A methionine flanked by a lysine and a valine lies in the last strand of the target, the UPF0250 protein NCTC13315_01625 from Legionellaceae. Its flexible, nonpolar side chain belongs to a site built mainly from strands and a helix, approached here by a nanobody. All structures and binding effects described below are computed, and none has been measured.

Target sequence: MTDKPLIEFPCDFPIKIIGTYSVTFNQDITAIILKHFPKTDASNISYKQSEHGNYAAITATVYPTCQQELDALYQELTQYPGMKMVL

Starting nanobody: QVQLVESGGGLVQAGGSLRLSCAASGFTLSIPATGWYRQAPGKQRELVAAINKEGETYYADFVEGRFTISRGNAKNTVYLQMNSLSVEDTAVYYCATGPQDELGSVYYYWGQGTQVTVSS

Structure prediction before any mutation:
Amino acid sequence: MTDKPLIEFPCDFPIKIIGTYSVTFNQDITAIILKHFPKTDASNISYKQSEHGNYAAITATVYPTCQQELDALYQELTQYPGMKMVL
Amino acid sequence: QVQLVESGGGLVQAGGSLRLSCAASGFTLSIPATGWYRQAPGKQRELVAAINKEGETYYADFVEGRFTISRGNAKNTVYLQMNSLSVEDTAVYYCATGPQDELGSVYYYWGQGTQVTVSS
């Protein structure tokens, strides 16, 4: 059965962000997350580099109160140079 | 509108292989990144592998080279080839994607899931 993705706000919302490794990637993406969700607990953000060293991955849990907040974060993340996937 | 349908699950003995398919429809311009996730009973759903529209891939550490994600030539289907399966791979497998739709809100879409059961 295909689920329709009606998100019930507010909620804890996990996001995976995968992009080309750079020395500034973790800092820049974290700044974008905190710009949109300033109350995000830093312990809810984890950082990982792929086994091949070419990608960086960030897992964050944010607390959106409406769809517009999620859309704004996703739009900025997808425009970041070197962004590969926002899941 | 956007619809994801998984197929290819089933019962397989340890050491065996399965190929999962995720068929996507309803996208307007391009298929965004697609991920395979799994959820075993009593566990949280976890990312297994992902592929973007350029064909670049990401794998969770537990995959250990056993699985391959790929996109079909028609670009509406994403596959997960799973080799060397063990009982720890038993789970419901879901595909999910984020839409790239300039005309609508960004949603996080999921398929219904397909059961993979690995017997010893």
């Amino acid at each position: 059965m295909t689920d329709k993705p009606l998100i019930e706000f507010p909620c804890d919302f996990p996001i995976k962000i995968i992009g080309t490794y750079s020395v500034t990637f973790n800092q820049d993406i974290t700044a974008i997350i905190l710009k949109h969700f300033p109350k995000t607990d830093a312990s809810n953000i984890s950082y990982k580099q792929s086994e091949h060293g070419n990608y960086a991955a960030i897992t964050a849990t944010v607390y959106p109160t409406c769809q517009q907040e999620l859309d704004a974060l996703y739009q900025e993340l997808t425009q970041y140079p070197g962004m590969k996937m926002v899941l | 509108q956007v619809q994801l349908v998984e197929s290819g699950g089933g019962l397989v003995q340890a050491g065996g292989s399965l190929r999962l398919s995720c068929a996507a429809s309803g996208f307007t311009l391009s298929i965004p990144a697609t991920g395979w996730y799994r959820q075993a009973p009593g566990k949280q759903r976890e990312l297994v592998a992902a592929i973007n529209k350029e064909g670049e891939t990401y794998y969770a550490d537990f995959v250990e080279g056993r699985f391959t994600i790929s996109r079909g030539n028609a670009k509406n289907t994403v596959y997960l080839q799973m080799n060397s399966l063990s009982v720890e791979d038993t789970a419901v497998y879901y595909c999910a994607t984020g839409p790239q739709d300039e005309l609508g809100s960004v949603y996080y879409y999921w398929g219904q899931g397909t059961q993979v059961t690995v017997s010893s």

Numbering runs sequentially along each chain, without an antibody scheme. In the binder's CDR2 loop, Asn52 hydrogen-bonds to the backbone of target Lys84 and rests against the methionine, Met85. Binder Glu56 forms a salt bridge with Lys84, and binder Tyr58 lies on target Ile18 and Ala57. In CDR3, Val106 meets the target helix, while Tyr108 contacts target Phe13 and Leu87. Each variant carries substitutions in the binder and is compared with the best design so far, called the reference.

The binder is changed by p.Tyr58Gly, and what follows is a large predicted impairment of binding. Glycine removes the ring that covers target Ile18 and Ala57, and the nanobody can no longer be placed reliably. The ring probably anchors CDR2 on this nonpolar patch.

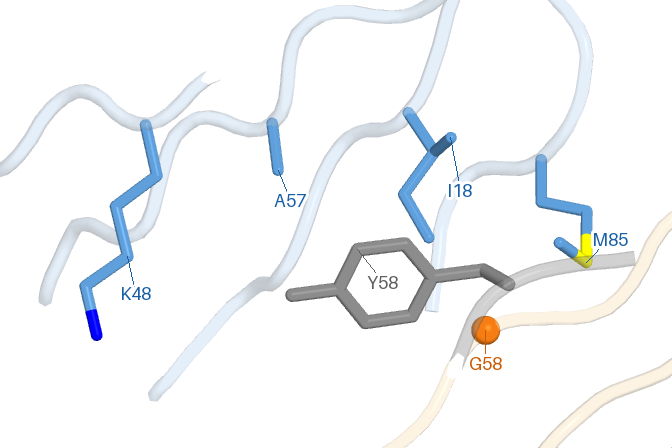
Substitution p.Tyr58Gly beside target Ile18, Lys48, Ala57 and Met85, with old side chains in gray, new ones in orange and target residues in blue. Only one of the repeated predictions is pictured each time, with dashes for its possible hydrogen bonds; the text counts only contacts that most of the models share.

The CDR2 substitution p.Thr57Leu weakens predicted binding. Threonine only grazes target Tyr55 and Met85, and leucine grazes Met85 alone. Contacts this faint do not explain the loss.

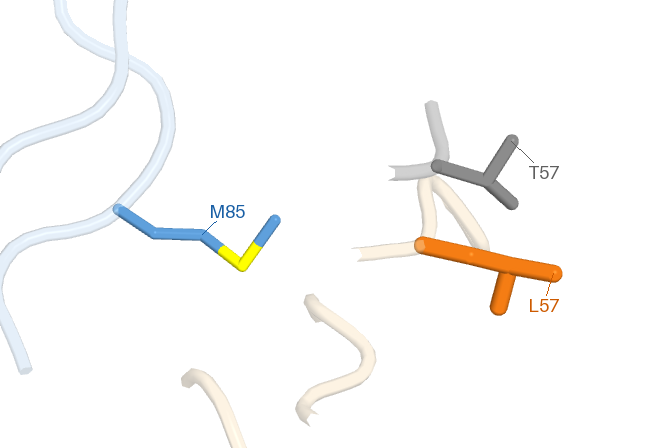
Substitution p.Thr57Leu near target Met85.

Applied to this binder, p.Ala33Thr + p.Ser105Thr yields a tighter complex in the prediction and becomes the reference. Binder Ser105 merely brushes target Gln67 and Asp71, whereas threonine, with its extra methyl group, settles against Gln67. Position 33 eases away from target Met85, which binder Tyr58 now contacts. Neither threonine can be credited separately.

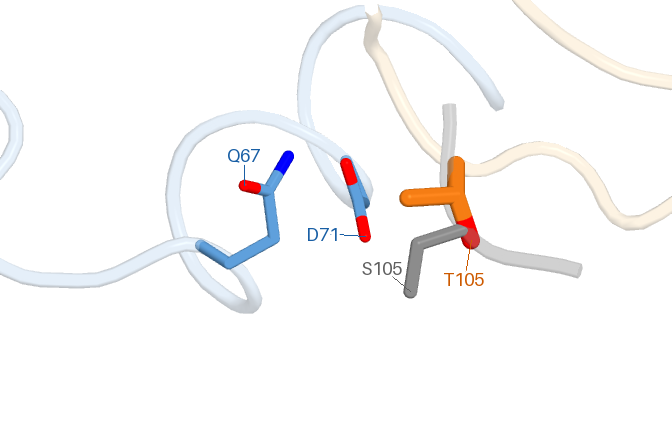
Substitution p.Ser105Thr with target Gln67 and Asp71.

In models of the complex, the p.Glu56Asp + p.Gly98Val + p.Tyr108His variant binds more favorably than the reference, and replaces it. Valine reaches target Leu87, where glycine has no lasting contact. Histidine keeps the tyrosine's contact with target Phe13 and its hydrogen bond to target Tyr74, but leans on Tyr74 instead of Leu87. Aspartate preserves the salt bridge to target Lys84. The new packing may outweigh contacts lost by binder Pro99 and Gln100.

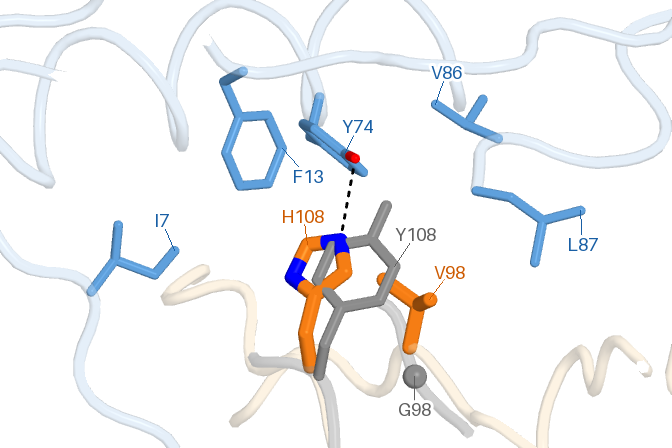
Substitutions p.Tyr108His + p.Gly98Val among target Phe13, Tyr74, Val86 and Leu87.

With p.Tyr58Leu + p.Tyr109Val installed, the binder is predicted to be far inferior. Leucine still meets target Ile18 and Met85 but loses target Tyr55, while valine retains the contact with target Pro5. Binder Asp56 and Asp61 also lose packing against target lysines. Nonpolar character alone may be insufficient at position 58, although either substitution could be responsible.

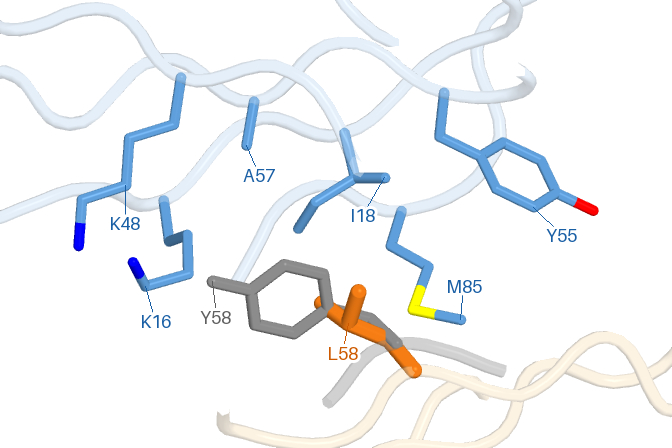
Substitution p.Tyr58Leu facing target Ile18, Tyr55 and Met85.

The binder is changed by p.Lys53Asp + p.Pro99Tyr + p.Gln100Leu, and predicted binding is enhanced, making this the reference. Binder Gln100 only skims the helix, whereas leucine lies against target Gln75 and Thr78, polar residues that also offer carbon surface. Binder Val106 gains target Leu70, and binder Tyr107 leaves target Pro5. Positions 53 and 99 make no sustained contact before or after, but may contribute indirectly.

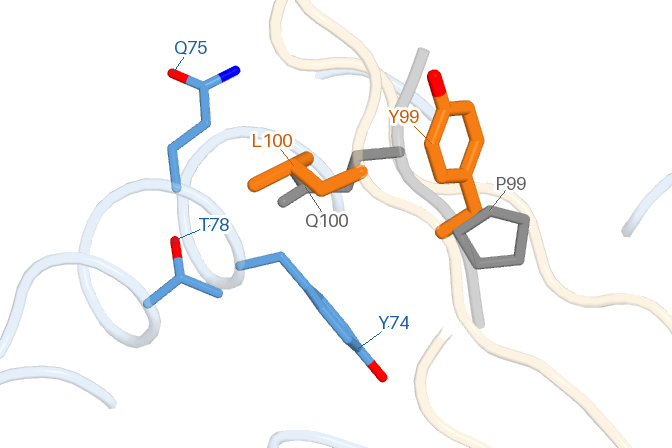
Substitutions p.Gln100Leu + p.Pro99Tyr alongside target Tyr74, Gln75 and Thr78.

The combination p.Thr57Ser + p.Leu100Val + p.Gly104Leu weakens modelled binding. Valine, shorter than leucine, loses target Gln75 and Thr78, which suggests that reach matters at position 100. Binder Leu104 keeps glycine's backbone hydrogen bond to Gln75 and adds packing there, while Ser57 stays marginal. The contact between binder Val106 and target Leu70 also disappears.

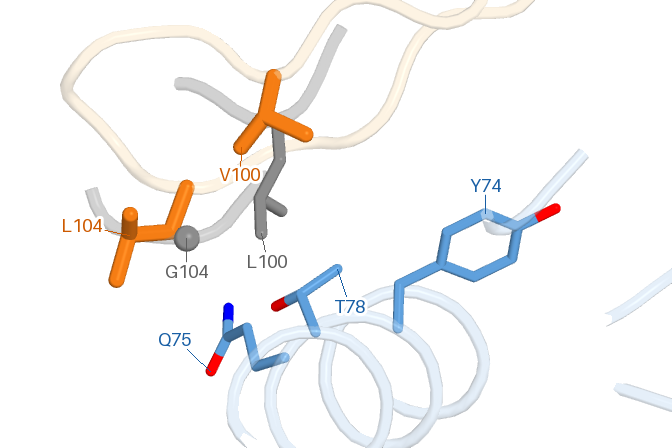
Substitutions p.Gly104Leu + p.Leu100Val near target Tyr74, Gln75 and Thr78.

Applied to the reference, p.Gly35Ile + p.Tyr59Val + p.Gly104Asn yields a binder expected to be looser. Isoleucine gains target Leu87, asparagine adds packing against target Gln75, and position 59 remains peripheral. However, binder Thr33 loses target Met85 and Leu87, and binder Leu100 loses target Thr78. Side chains added in place of these glycines may displace useful neighbors.

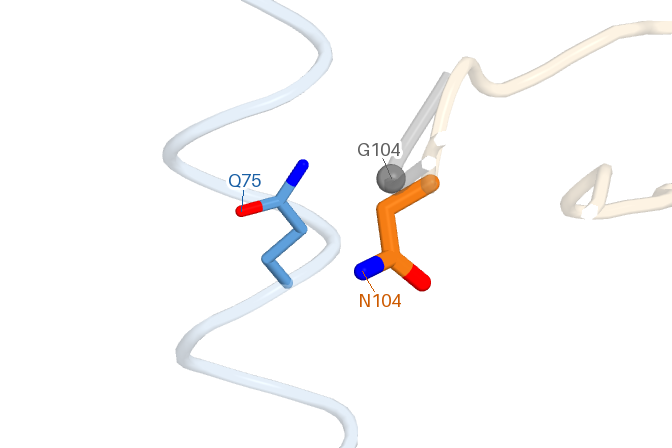
Substitution p.Gly104Asn beside target Gln75.

In the computed complex, the p.Asn52Trp variant binds far less favorably than the reference. Tryptophan meets target Ile18 and Met85 but forfeits asparagine's hydrogen bond to the backbone of target Lys84. The nanobody shifts, bringing its Tyr37 onto the target and taking its Tyr58 off Met85. The small amide probably sets an alignment that the bulky ring cannot preserve.

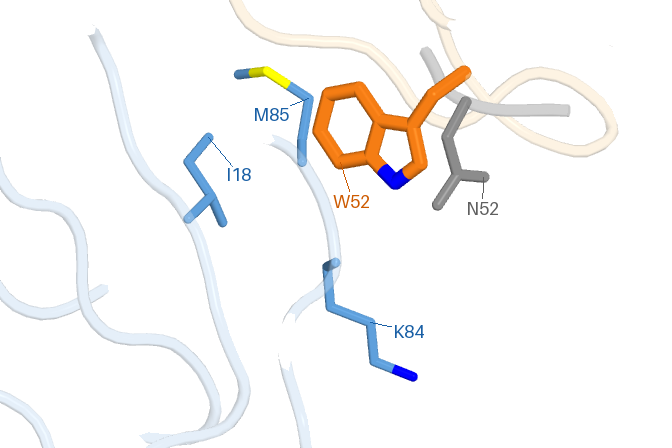
Substitution p.Asn52Trp with target Ile18, Lys84 and Met85.

With p.Asn52Leu + p.Leu100Phe + p.Tyr109Phe installed, the binder proves much inferior in the prediction. Leucine touches target Tyr55, Lys84 and Met85, but its side chain cannot hydrogen-bond, and the nanobody again moves. Binder Phe100 retains only target Thr78, and position 109 loses target Lys4. The result fits a need for the bond at position 52, without isolating it.

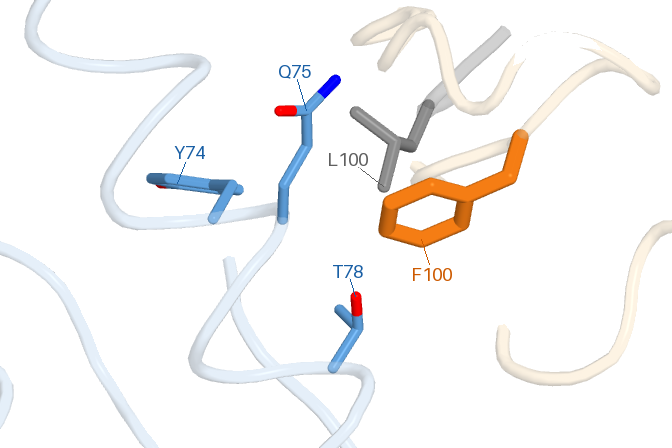
Substitution p.Leu100Phe beside target Tyr74, Gln75 and Thr78.

The binder is changed by p.Ala50Leu + p.Val98Phe + p.Tyr109Glu, and a severe impairment of predicted binding follows. Leucine turns light contact with target Met85 and Leu87 into packing, and glutamate forms a salt bridge with target Lys4. Yet binder position 98 trades Leu87 for target Thr78, and binder Leu47 also loses Leu87. Crowding around the target's terminal residue is a plausible cause.

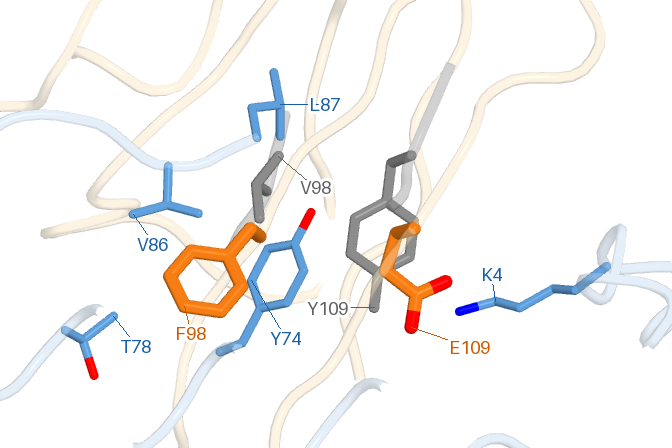
Substitutions p.Val98Phe + p.Tyr109Glu with target Lys4, Tyr74, Thr78 and Leu87.

The combination p.Ile31Asp + p.Val98Thr + p.His108Arg weakens computed binding. Position 31 stays off the interface, and threonine keeps valine's contacts with target Tyr74 and Leu87. Arginine adds hydrogen bonds to the target backbone at Pro14 and Leu87, and still bonds to Tyr74, but no longer packs against it. Burying more polar groups may cost more than the new bonds return.

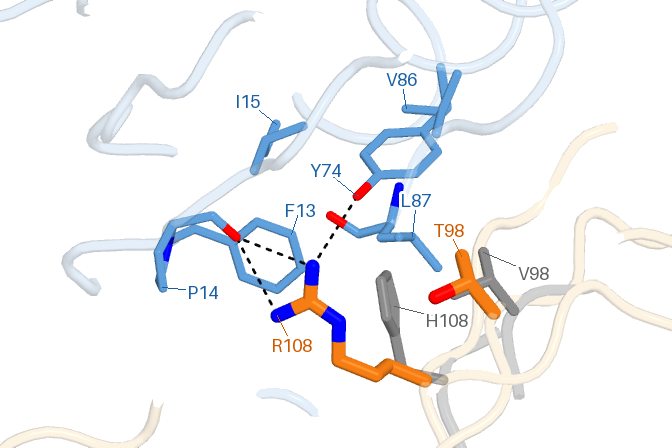
Substitutions p.His108Arg + p.Val98Thr among target Phe13, Pro14, Tyr74 and Leu87.

Applied to the reference, p.Asn52Asp + p.Asp56Asn + p.Tyr58Asn yields a binder predicted to be far looser. No dependable arrangement emerges, so new contacts cannot be assigned. The variant removes the amide and the negative charge that engage target Lys84, along with the ring covering target Ile18 and Met85, probably undermining CDR2 as a whole.

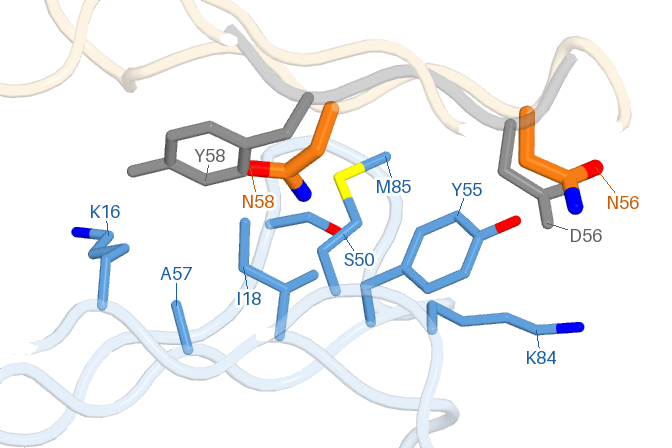
Substitutions p.Tyr58Asn + p.Asp56Asn with target Ile18, Tyr55, Lys84 and Met85.

In models of the complex, the p.Pro32Gly variant binds more favorably and becomes the reference. Neither proline nor glycine holds a contact with the target. Elsewhere, binder Asn52 gains target Met85 and binder Leu100 gains target Tyr74, while binder Asp56 loses packing against target Lys84 but keeps the salt bridge. Releasing proline's constraint on CDR1 may let neighboring loops settle.

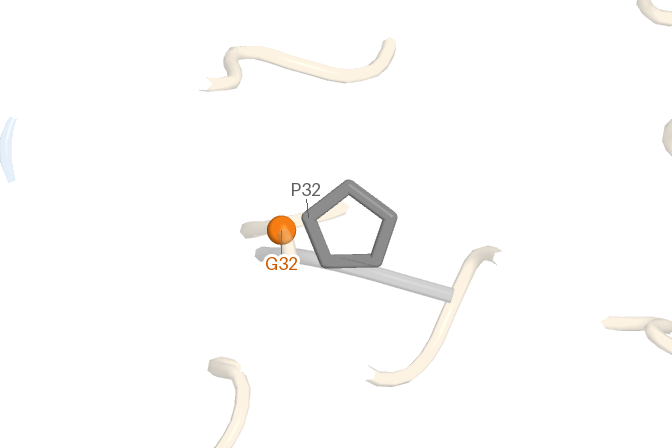
Substitution p.Pro32Gly, with no target residue near enough to be drawn.

With p.Asn52Glu + p.Tyr58Thr + p.Gly104Glu installed, the binder is expected to be far inferior. Its placement becomes uncertain. Glutamate at 52 cannot donate asparagine's hydrogen bond, and threonine is probably too small to span target Lys16, Ile18 and Met85 as tyrosine does. The share owed to position 104 is unknown.

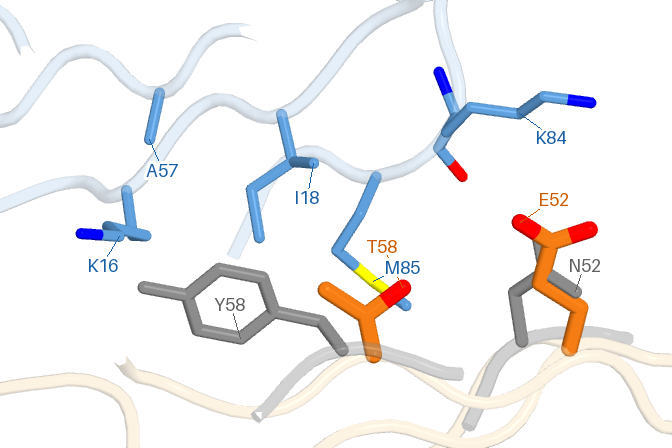
Substitutions p.Tyr58Thr + p.Asn52Glu near target Lys16, Ile18, Lys84 and Met85.

The combination p.Asp56Ile + p.Tyr58Arg + p.Gly104Arg greatly weakens predicted binding, leaving no trustworthy model of the complex. Isoleucine cannot form the salt bridge to target Lys84, and arginine at 58 would bring positive charge to a nonpolar patch beside target Lys16. Both are plausible liabilities, as is added bulk at 104.

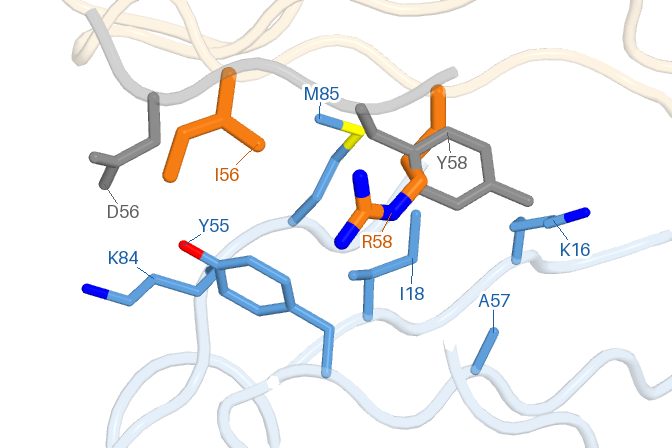
Substitutions p.Tyr58Arg + p.Asp56Ile with target Lys16, Ile18, Lys84 and Met85.

The best design overall is the reference established by p.Pro32Gly, predicted to bind far better than the starting nanobody. It carries p.Pro32Gly + p.Ala33Thr + p.Lys53Asp + p.Glu56Asp + p.Gly98Val + p.Pro99Tyr + p.Gln100Leu + p.Ser105Thr + p.Tyr108His.

Final sequence: QVQLVESGGGLVQAGGSLRLSCAASGFTLSIGTTGWYRQAPGKQRELVAAINDEGDTYYADFVEGRFTISRGNAKNTVYLQMNSLSVEDTAVYYCATVYLDELGTVYHYWGQGTQVTVSS

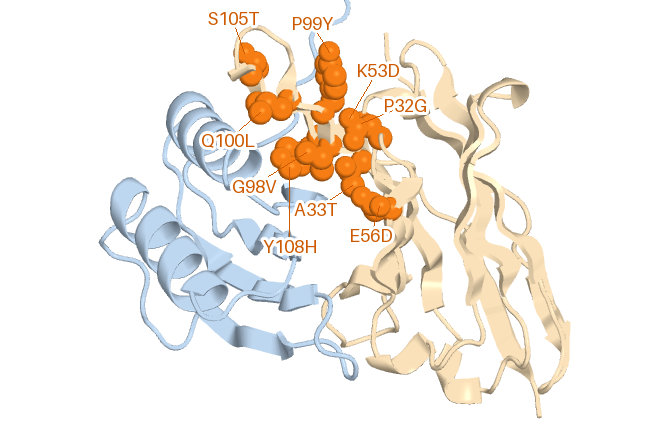
The whole final complex, with the target in pale blue, the binder in pale orange and side chains that differ from the start as orange spheres.

Against the target's strands, the predictions favor a binder with tyrosine at 58, covering target Lys16, Ile18 and Met85, and asparagine at 52, bonded to the backbone of target Lys84. Single substitutions support both preferences. Every reference also keeps an acidic residue at 56 for the same lysine, and the best design surrounds target Leu87 with binder Thr33, Leu47 and Val98.

Along the helix, the favored binder offers leucine at 100 to target Tyr74, Gln75 and Thr78, with backbone hydrogen bonds from its Gly104 and Val106. Its histidine at 108 rests against target Phe13 and Tyr74. These preferences are less certain, because the CDR3 substitutions occur in combinations. Away from the interface, glycine is favored over proline at 32.

The predictions discourage replacing binder Asn52 or Tyr58, or placing leucine at 57. More tentatively, they discourage shortening residue 100, adding bulk at 104 and crowding target Leu87. Extra contacts appear to help little on this target when they disturb the ones that align the binder.